The target is a phage gp6-like head-tail connector protein, possibly a single domain of it: MITLTDIKQHLRLDLNPDSETDPELQRMLDAAMDHVSQYLNRPVPWTDESSSEDVFPASVQAAVLLIVGDLYENREGATNGSVITANPTVERLLHMYRVGLGV

The starting binder is an antibody Fv: VH: QVQLQQSGAELVKPGASVKISCKASGVTSDRYFINWVKQRPGKGLEWIGQIYVPSGTTNYNGKFKGKATLTADKSSSTAYMQLSSLSSEDSAVYFCARKVFLEDFPYKVYWGQGTSVTVSS VL: DIQMTQTTSSLSASLGDRVTISCRASQDVGNYLNWYQQKPDGTVKLLIYYADKLESGVPSRFSGSGSGTDYSLTISNLEQEDIATYFCQQNDELPPTFGGGTKLEIK

This is the structural model for those sequences.
């Protein structure tokens, strides 16, 4: 699972708790996770039901962090998501885990 | 054993509403999509929409916007579909379906047993 | 919406036969193409996903092929349990759409 510490390391921010920014970073993480889950048409992370363990591949984690980085960089006037959806690096990281839309 | 158990058959009058349930058992994850599919005799299968249970985010087939409303109760592992303003075109069998992910294969798809809705005047 | 066409609505074959069911999409679906089996009792089961990948627990006598707009399901060595209706489905774009189905009967 990606933590606020992971996000702060990725963004090169102070690792100490910050009651002013931590809620905003959490909302960005939640949005990124939801976006990736919708794109892949699977939960992120997903549970391997044969082992009951969560699966969160490194490439998917990297894609989430890239999306958080974009949201953070554009937090005060960002156009919604369009740069991320057109980003070929994010798409390459996610493609191999994409299942077909719906059922 | 993974099972999706749907609520029983409904006989309803035109203009009424109906709410169909789909309860999952035999799975460990509380993060999942539930899909809904309509089957009229001789008309094949139509995807109605899906709901992502953790967030409640829905995606609808445009044909069913305003007709179907998808909801879920996280605590009971139950998804619901409400059909409103029923007409004879809504008489069908309705299925719920879910992906379940496995290490050796990307996923399996499980279907509920179907719920028959009959709209009669 | 992407239209999925199965031109054969029913077919009849003998036990042990090899049959092929065709499916055409109105546009390239990038191998996001599934095959579903619906038994006479109404139960639905995924057989093939991503055009040619066998779902867990499906007998190897089922196979899928194709690309672009043209896809096929092949059933080798037909068995009595293969009596069903077979649907293709694209899941490349919302809404996912299904073919009209091909009913298989065995003599």
């Amino acid at each position: 699972m990606i933590t606020l510490t992971d996000i702060k390391q990725h963004l090169r921010l102070d690792l100490n708790p910050d009651s002013e920014t931590d809620p905003e970073l959490q909302r960005m993480l939640d949005a990124a996770m939801d976006h990736v889950s919708q794109y892949l048409n699977r939960p992120v992370p997903w549970t391997d039901e044969s082992s009951s363990e969560d699966v969160f591949p490194a490439s998917v984690q990297a894609a989430v962090l890239l999306i958080v980085g974009d949201l953070y960089e554009n937090r005060e006037g960002a156009t919604n998501g369009s740069v991320i959806t057109a980003n070929p690096t994010v798409e390459r990281l996610l493609h191999m885990y994409r299942v077909g839309l719906g059922v | 054993q993974v099972q999706l158990q749907q609520s029983g058959a409904e006989l309803v009058k035109p203009g009424a509403s109906v709410k169909i349930s789909c309860k999952a058992s035999g799975v460990t994850s509380d993060r999942y999509f539930i899909n809904w599919v309509k089957q009229r005799p001789g008309k094949g299968l139509e995807w109605i929409g899906q709901i992502y249970v953790p967030s409640g985010t829905t995606n609808y087939n445009g044909k069913f916007k305003g007709k179907a409303t998808l909801t879920a109760d996280k605590s009971s592992s139950t998804a619901y579909m409400q059909l409103s303003s029923l007409s004879s075109e809504d008489s069908a069998v309705y299925f719920c379906a879910r992906k379940v992910f496995l290490e050796d294969f990307p996923y399996k798809v499980y279907w509920g047993q179907g719920t028959s809705v009959t709209v009669s005047s | 919406d992407i239209q999925m066409t199965q031109t054969t609505s029913s077919l009849s074959a003998s036990l042990g036969d090899r049959v092929t069911i065709s499916c055409r999409a109105s546009q390239d679906v990038g191998n996001y193409l599934n095959w579903y089996q619906q038994k006479p009792d109404g139960t639905v089961k995924l057989l093939i996903y991503y055009a040619d990948k066998l779902e867990s627990g499906v007998p190897s006598r089922f196979s899928g092929s194709g690309s672009g707009t043209d896809y096929s399901l092949t059933i080798s060595n037909l068995e009595q349990e293969d009596i069903a209706t077979y649907f293709c489905q694209q899941n490349d774009e919302l809404p996912p759409t299904f073919g009209g189905g091909t009913k298989l009967e065995i003599k």

The site spans a target helix carrying S37 and Q38, a stretch from N41 to D54, and the tail that ends at V103. Binder residues are marked heavy or light and numbered sequentially along each chain. Every structure and every gain or loss in binding is computed, with no measurement to confirm it. Each design is compared with the parent sequence, meaning the best so far.

## Heavy 57 and 101

What happens with heavy T57V and F101S? The design comes out behind in the prediction. In the parent sequence, heavy T57 only grazes target D34 and Q38, while heavy F101, in CDR-H3, rests against target R42 and P43. The model cannot place the variant reliably, but losing the ring is a plausible cost.

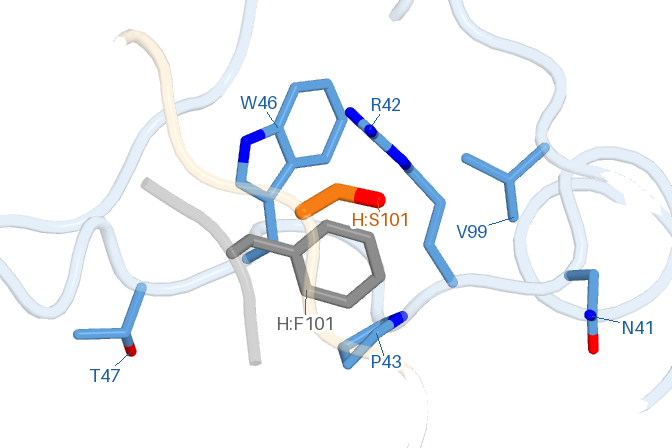
Heavy F101S is overlaid on the parent pose near target R42 and P43, with the old side chain gray, the new one orange and target residues blue. These views use one predicted model apiece and draw its polar contacts as dashes; a bond that most other predictions lack is treated as absent in the text.

## Heavy 101 and 109

How do heavy F101L and V109Q fare? The pair is less likely to bind, by the model, and its position is uncertain. Leucine keeps heavy 101 hydrophobic but lacks a flat face, and glutamine puts a polar group where heavy V109 touches target V103. Either could hurt.

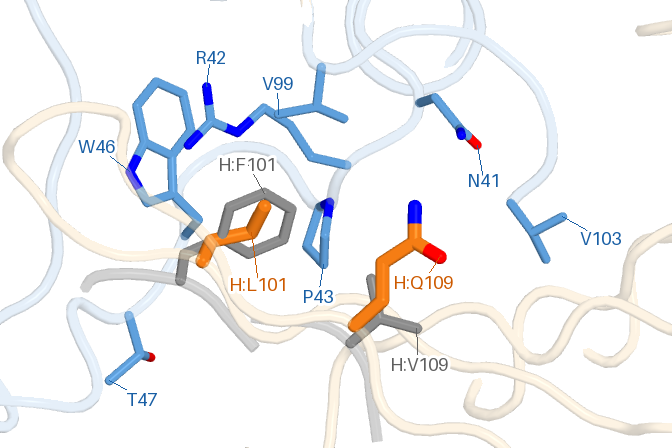
Heavy F101L and V109Q are shown with target R42, P43 and V103.

## Heavy 50 and 99

What about heavy Q50L with K99F? This comes out behind in the prediction, with no dependable structure. Heavy Q50 hydrogen-bonds to target N41, and heavy K99 to the backbone of target G100 and G102. Neither hydrophobic side chain can form such bonds, which may explain the setback.

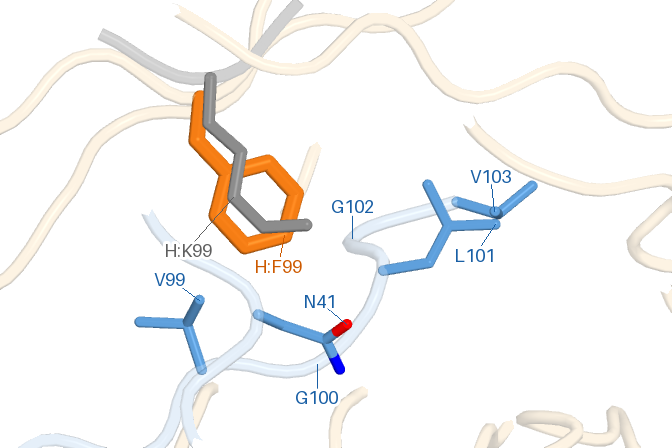
Heavy K99F is shown beside target V99 through V103.

## Heavy 31 and 101, light 92

Where do heavy R31T, heavy F101E and light D92A lead? They fall far behind in the prediction, and the binding mode is unresolved. Heavy R31 lies against target P43 and P45 and forms a salt bridge with target D54, which short, neutral threonine cannot reproduce. Heavy 101 again loses its ring, while light D92 has only a glancing contact with target L101 to lose.

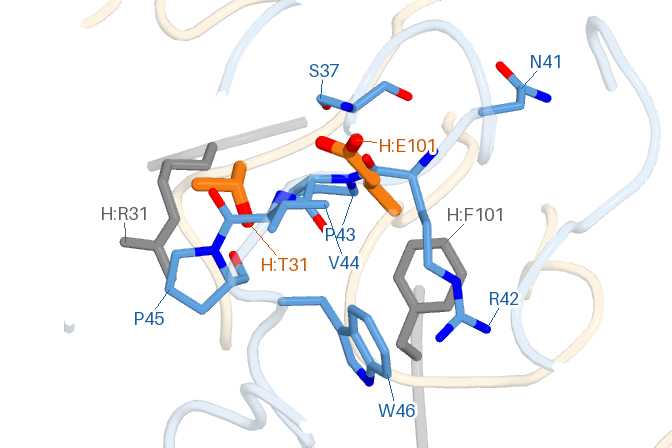
Heavy F101E and R31T are overlaid on the parent pose near target R42, P43 and P45.

## Light 30 and 91

What do light G30D and N91R do? The design is more likely to bind, by the model, and becomes the parent sequence. Light 91, in CDR-L3, keeps its packing on target G100 and L101, and arginine adds hydrogen bonds to the backbone of target V99, G102 and V103. A long hydrogen-bond donor seems suited to the tail's backbone oxygens. Light 30 has no lasting contact before or after, though its contribution is not tested separately.

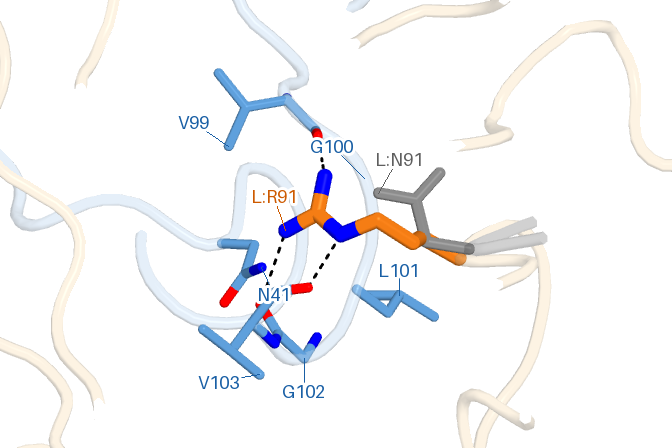
Light N91R is shown with target V99 through V103.

## Heavy 28 and 102

How does the binder take heavy T28D and L102N? It is much less likely to bind, by the model, which finds no trustworthy placement. Heavy T28 hydrogen-bonds to target E49, and heavy L102 leans on the same residue. Aspartate may repel that glutamate, while asparagine offers less nonpolar surface.

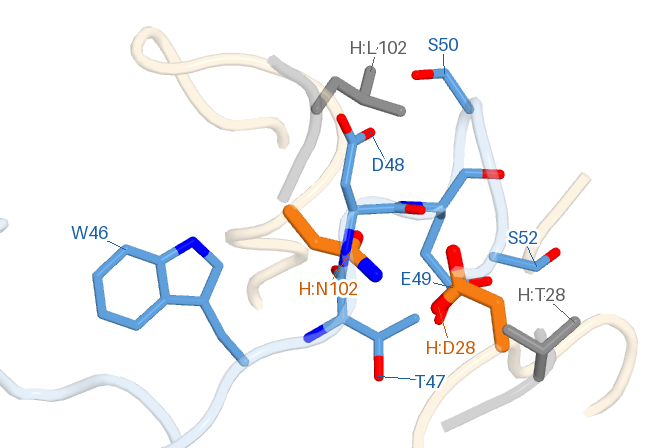
Heavy L102N and T28D are overlaid on the parent pose near target D48 and E49.

## Heavy 35, light 32

What follows from heavy N35S and light Y32D? The prediction is about level, so the parent sequence stays. Heavy S35 still touches target V103 but gives up asparagine's hydrogen bond to it, and light D32 hardly reaches target G100, where tyrosine packs. New contacts may compensate, including light R91 with the backbone of target G100 and heavy D104 with target Y97.

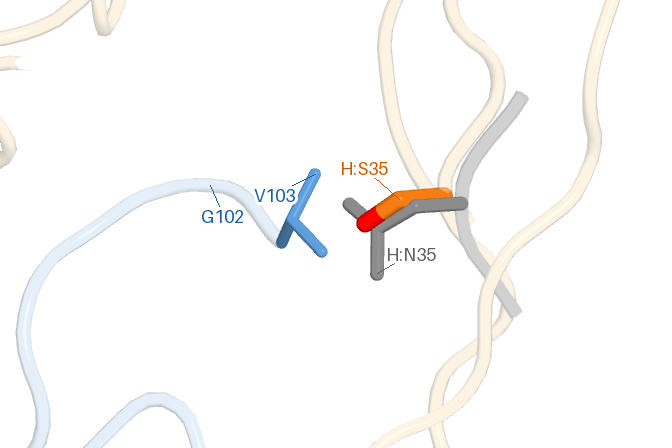
Heavy N35S is shown with target G102 and V103.

## Heavy 28, 57 and 97

And heavy T28P, T57F and A97P? These come out far behind in the prediction, without a reliable pose. Proline has neither the hydroxyl nor the backbone NH that heavy T28 can offer target E49. Phenylalanine cannot keep the hydrogen bond heavy T57 now makes to target D34, and proline at heavy 97 may distort the backbone beside target V103.

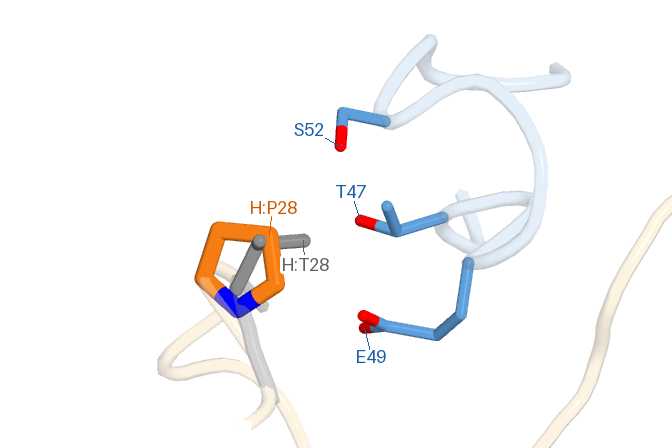
Heavy T28P is overlaid on the parent pose near target T47, E49 and S52.

## Heavy 33 and 107

What is the effect of heavy F33L and Y107I? Binding becomes much less likely, by the model, and the arrangement is unclear. Heavy F33 covers target Q38, N41 and R42, and heavy Y107 meets target V99. Both replacements are hydrophobic, so the loss may reflect the size and shape of one or both rings.

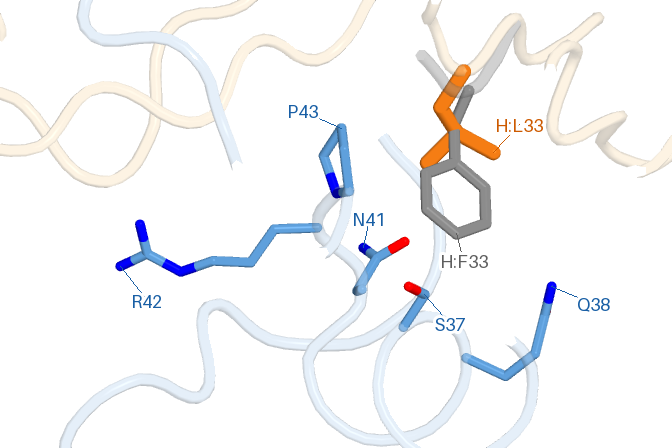
Heavy F33L is overlaid on the parent pose near target Q38, N41 and R42.

## Heavy 105 and 107

How about heavy F105Y with Y107P? The pair lands far behind in the prediction and cannot be positioned with confidence. Both original rings touch target V99. Tyrosine merely adds a hydroxyl, whereas proline removes an aromatic ring and constrains CDR-H3, making it the likelier cause.

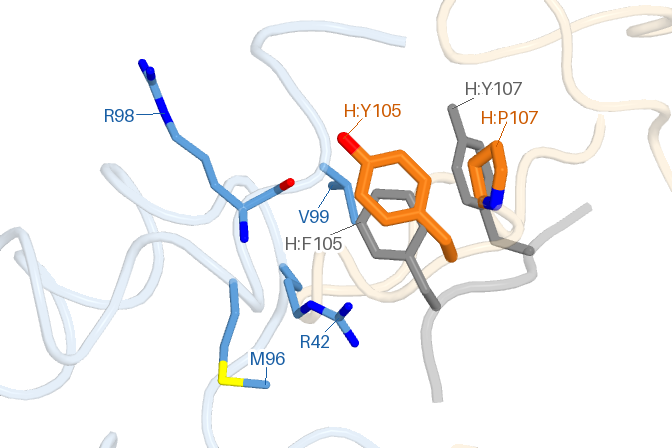
Heavy F105Y and Y107P are overlaid on the parent pose near target M96, R98 and V99.

## Heavy 31 and 55

What comes of heavy R31G and S55I? By the model, this design is far less likely to bind, and no convincing complex emerges. Glycine removes the side chain that reaches target P43, P45 and D54, and isoleucine removes the hydroxyl that bonds to target D34. Both designs lacking heavy R31 do badly, although each carries other changes.

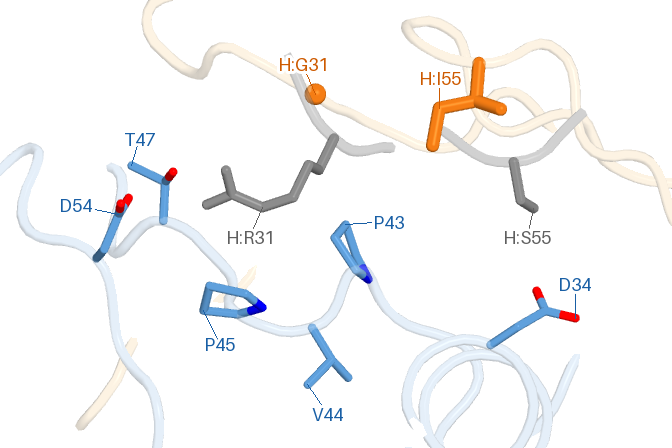
Heavy R31G and S55I are shown with target D34, P43, P45 and D54.

## Heavy 29, 33 and 100

What do heavy S29D, F33H and V100P bring? The design comes out behind in the prediction, and the binder shifts. Heavy 29 loses target T47 and E49, heavy 100 also leaves target E49, and heavy 33 goes from covering target Q38, N41 and R42 to brushing target G100. Heavy Q50 gains bonds to the tail, apparently too little to compensate. Once more, an added acid near target E49 may be unwelcome.

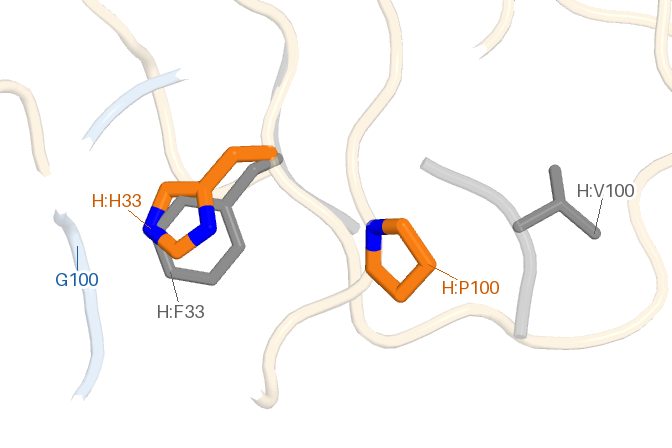
Heavy F33H and V100P are shown near target G100, with the old binder overlaid on the new pose.

## Heavy 104, 106 and 109

How do heavy D104E, P106I and V109I compare? They come out ahead in the prediction and are all carried forward. Heavy I109 sits against target V103, which valine only skims in the parent sequence, and heavy F105 gains contact with target Y97. Heavy E104 just brushes target R42 and W46, and heavy 106 has no steady partner either way. A snugger fit at the tail may help, but these small differences do not fully explain the gain.

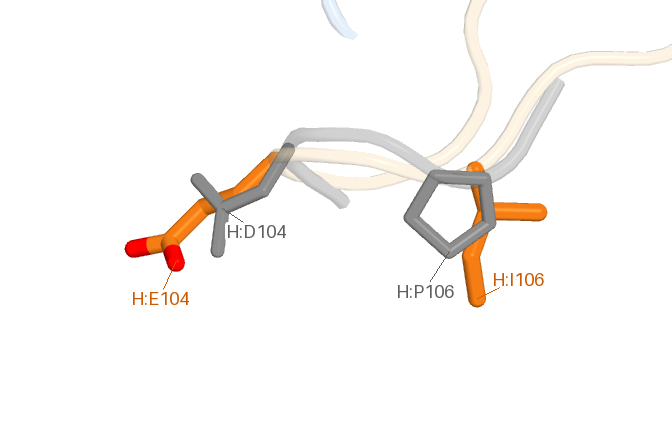
Heavy D104E and P106I are shown with no target residue close enough to draw.

## Heavy 101 and 103

What happens with heavy F101W and E103G? Binding is more likely, by the model, and this becomes the parent sequence. Tryptophan keeps the contacts with target R42 and W46 and the backbone bond to target E49, trading target P43 for V99. Heavy G103 removes an acid near target D48 and makes a backbone hydrogen bond to target W46. A broader ring and a more flexible, less acidic loop may both contribute.

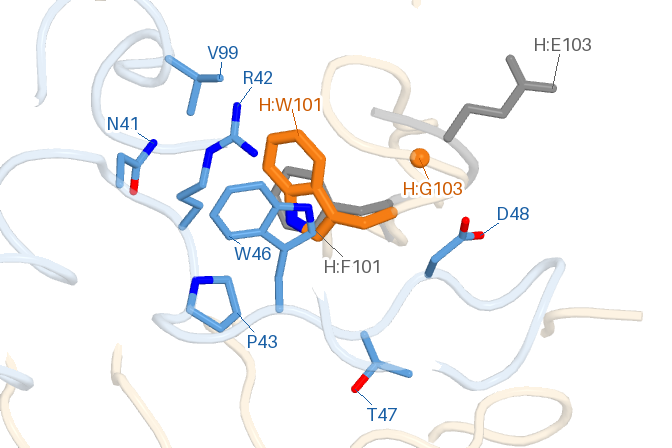
Heavy F101W and E103G are shown with target R42, W46, D48 and V99.

## Heavy 104, light 91

Where do heavy E104F and light R91H leave things? The design is about as likely to bind, by the model, and is not kept. Heavy F104 gives up a hydrogen bond to target Y97 but packs against target V55, P57 and Y97. Light H91 retains target G100 and L101 while losing arginine's extra bonds to the tail. The gain and loss may cancel, or neither may matter much.

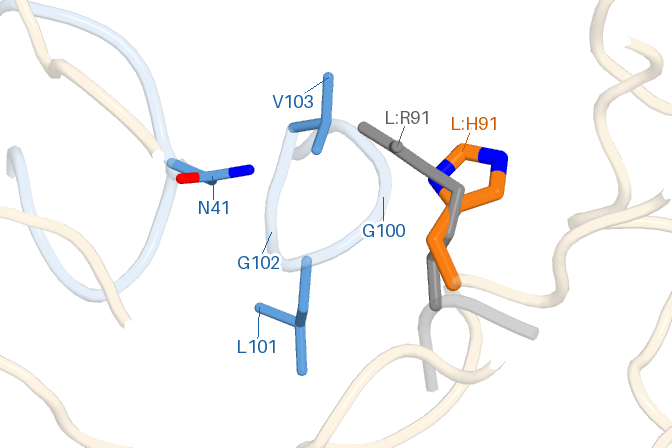
Light R91H is shown beside target G100 through V103.

## Heavy 97 and 103, light 32

What about heavy A97L, heavy G103V and light Y32L? Together they fall far behind in the prediction. Heavy 97 still contacts target V103, though leucine may crowd it. Heavy V103 loses glycine's bond to target W46, perhaps because a branched residue restricts the loop. Light L32 scarcely reaches target G100, but aspartate there does the same in a design that holds level, so suspicion falls more on the heavy changes.

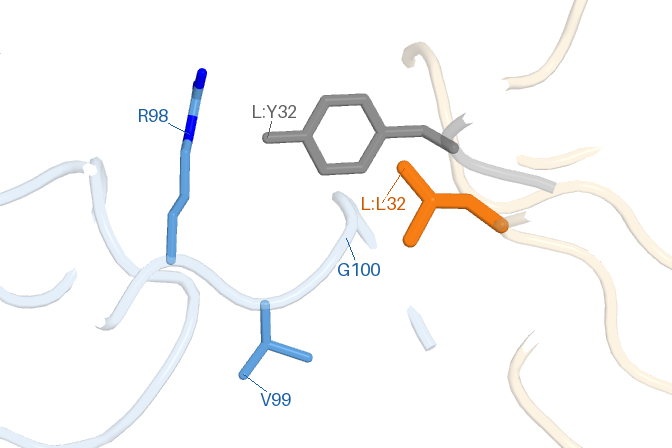
Light Y32L is shown with target R98, V99 and G100.

## Heavy 55, 100 and 105

How do heavy S55I, V100R and F105I fare? The design is much less likely to bind, by the model, and the parent sequence stands. Heavy R100 forms a salt bridge with target E49, as does heavy R98. However, heavy I55 loses the bond to target D34, heavy I105 keeps target Y97 but loses M96, and heavy S29, R31 and F33 all shed contacts. The new charge pairs apparently cannot offset these losses.

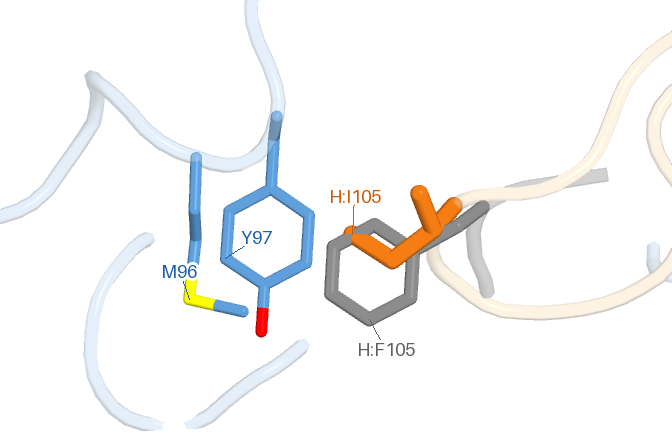
Heavy F105I is shown with target M96 and Y97.

## What this target wants

The best design combines light G30D and N91R with heavy F101W, E103G, D104E, P106I and V109I: VH: QVQLQQSGAELVKPGASVKISCKASGVTSDRYFINWVKQRPGKGLEWIGQIYVPSGTTNYNGKFKGKATLTADKSSSTAYMQLSSLSSEDSAVYFCARKVWLGEFIYKIYWGQGTSVTVSS VL: DIQMTQTTSSLSASLGDRVTISCRASQDVDNYLNWYQQKPDGTVKLLIYYADKLESGVPSRFSGSGSGTDYSLTISNLEQEDIATYFCQQRDELPPTFGGGTKLEIK

It comes out far ahead of the start in the prediction, with a moderately confident interface.

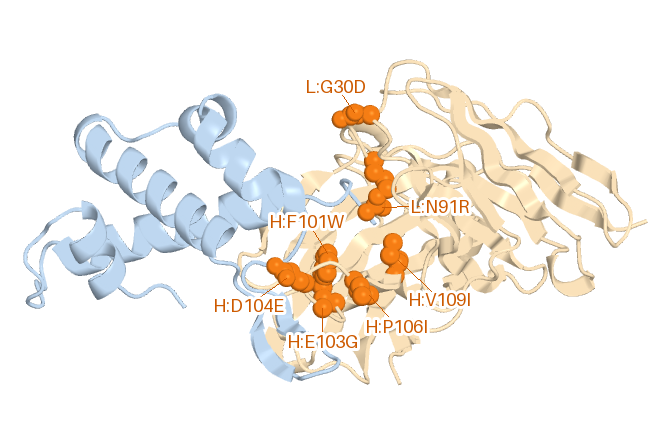
The final complex shows the target in pale blue, the binder in pale orange and the changed side chains as orange spheres.

The predictions favor holding the target's tail with hydrogen-bond donors at heavy K99 and light R91, and with compact nonpolar side chains at heavy A97 and I109 against target V103. They favor aromatic rings at heavy 33, 101, 105 and 107, covering the regions around target R42 and M96 to V99, with glycine at heavy 103 beside target W46. Heavy R31 supplies reach and positive charge toward target D54, while small hydroxyl side chains at heavy 28, 29, 55 and 57 meet target E49, T47 and D34.

The predictions argue against acids near target D48 and E49, shrinking those heavy-chain rings, putting proline at contact positions, and replacing these hydrogen-bonding side chains with hydrophobic ones. Because the changes are always tested in groups, each preference for a single position remains an inference.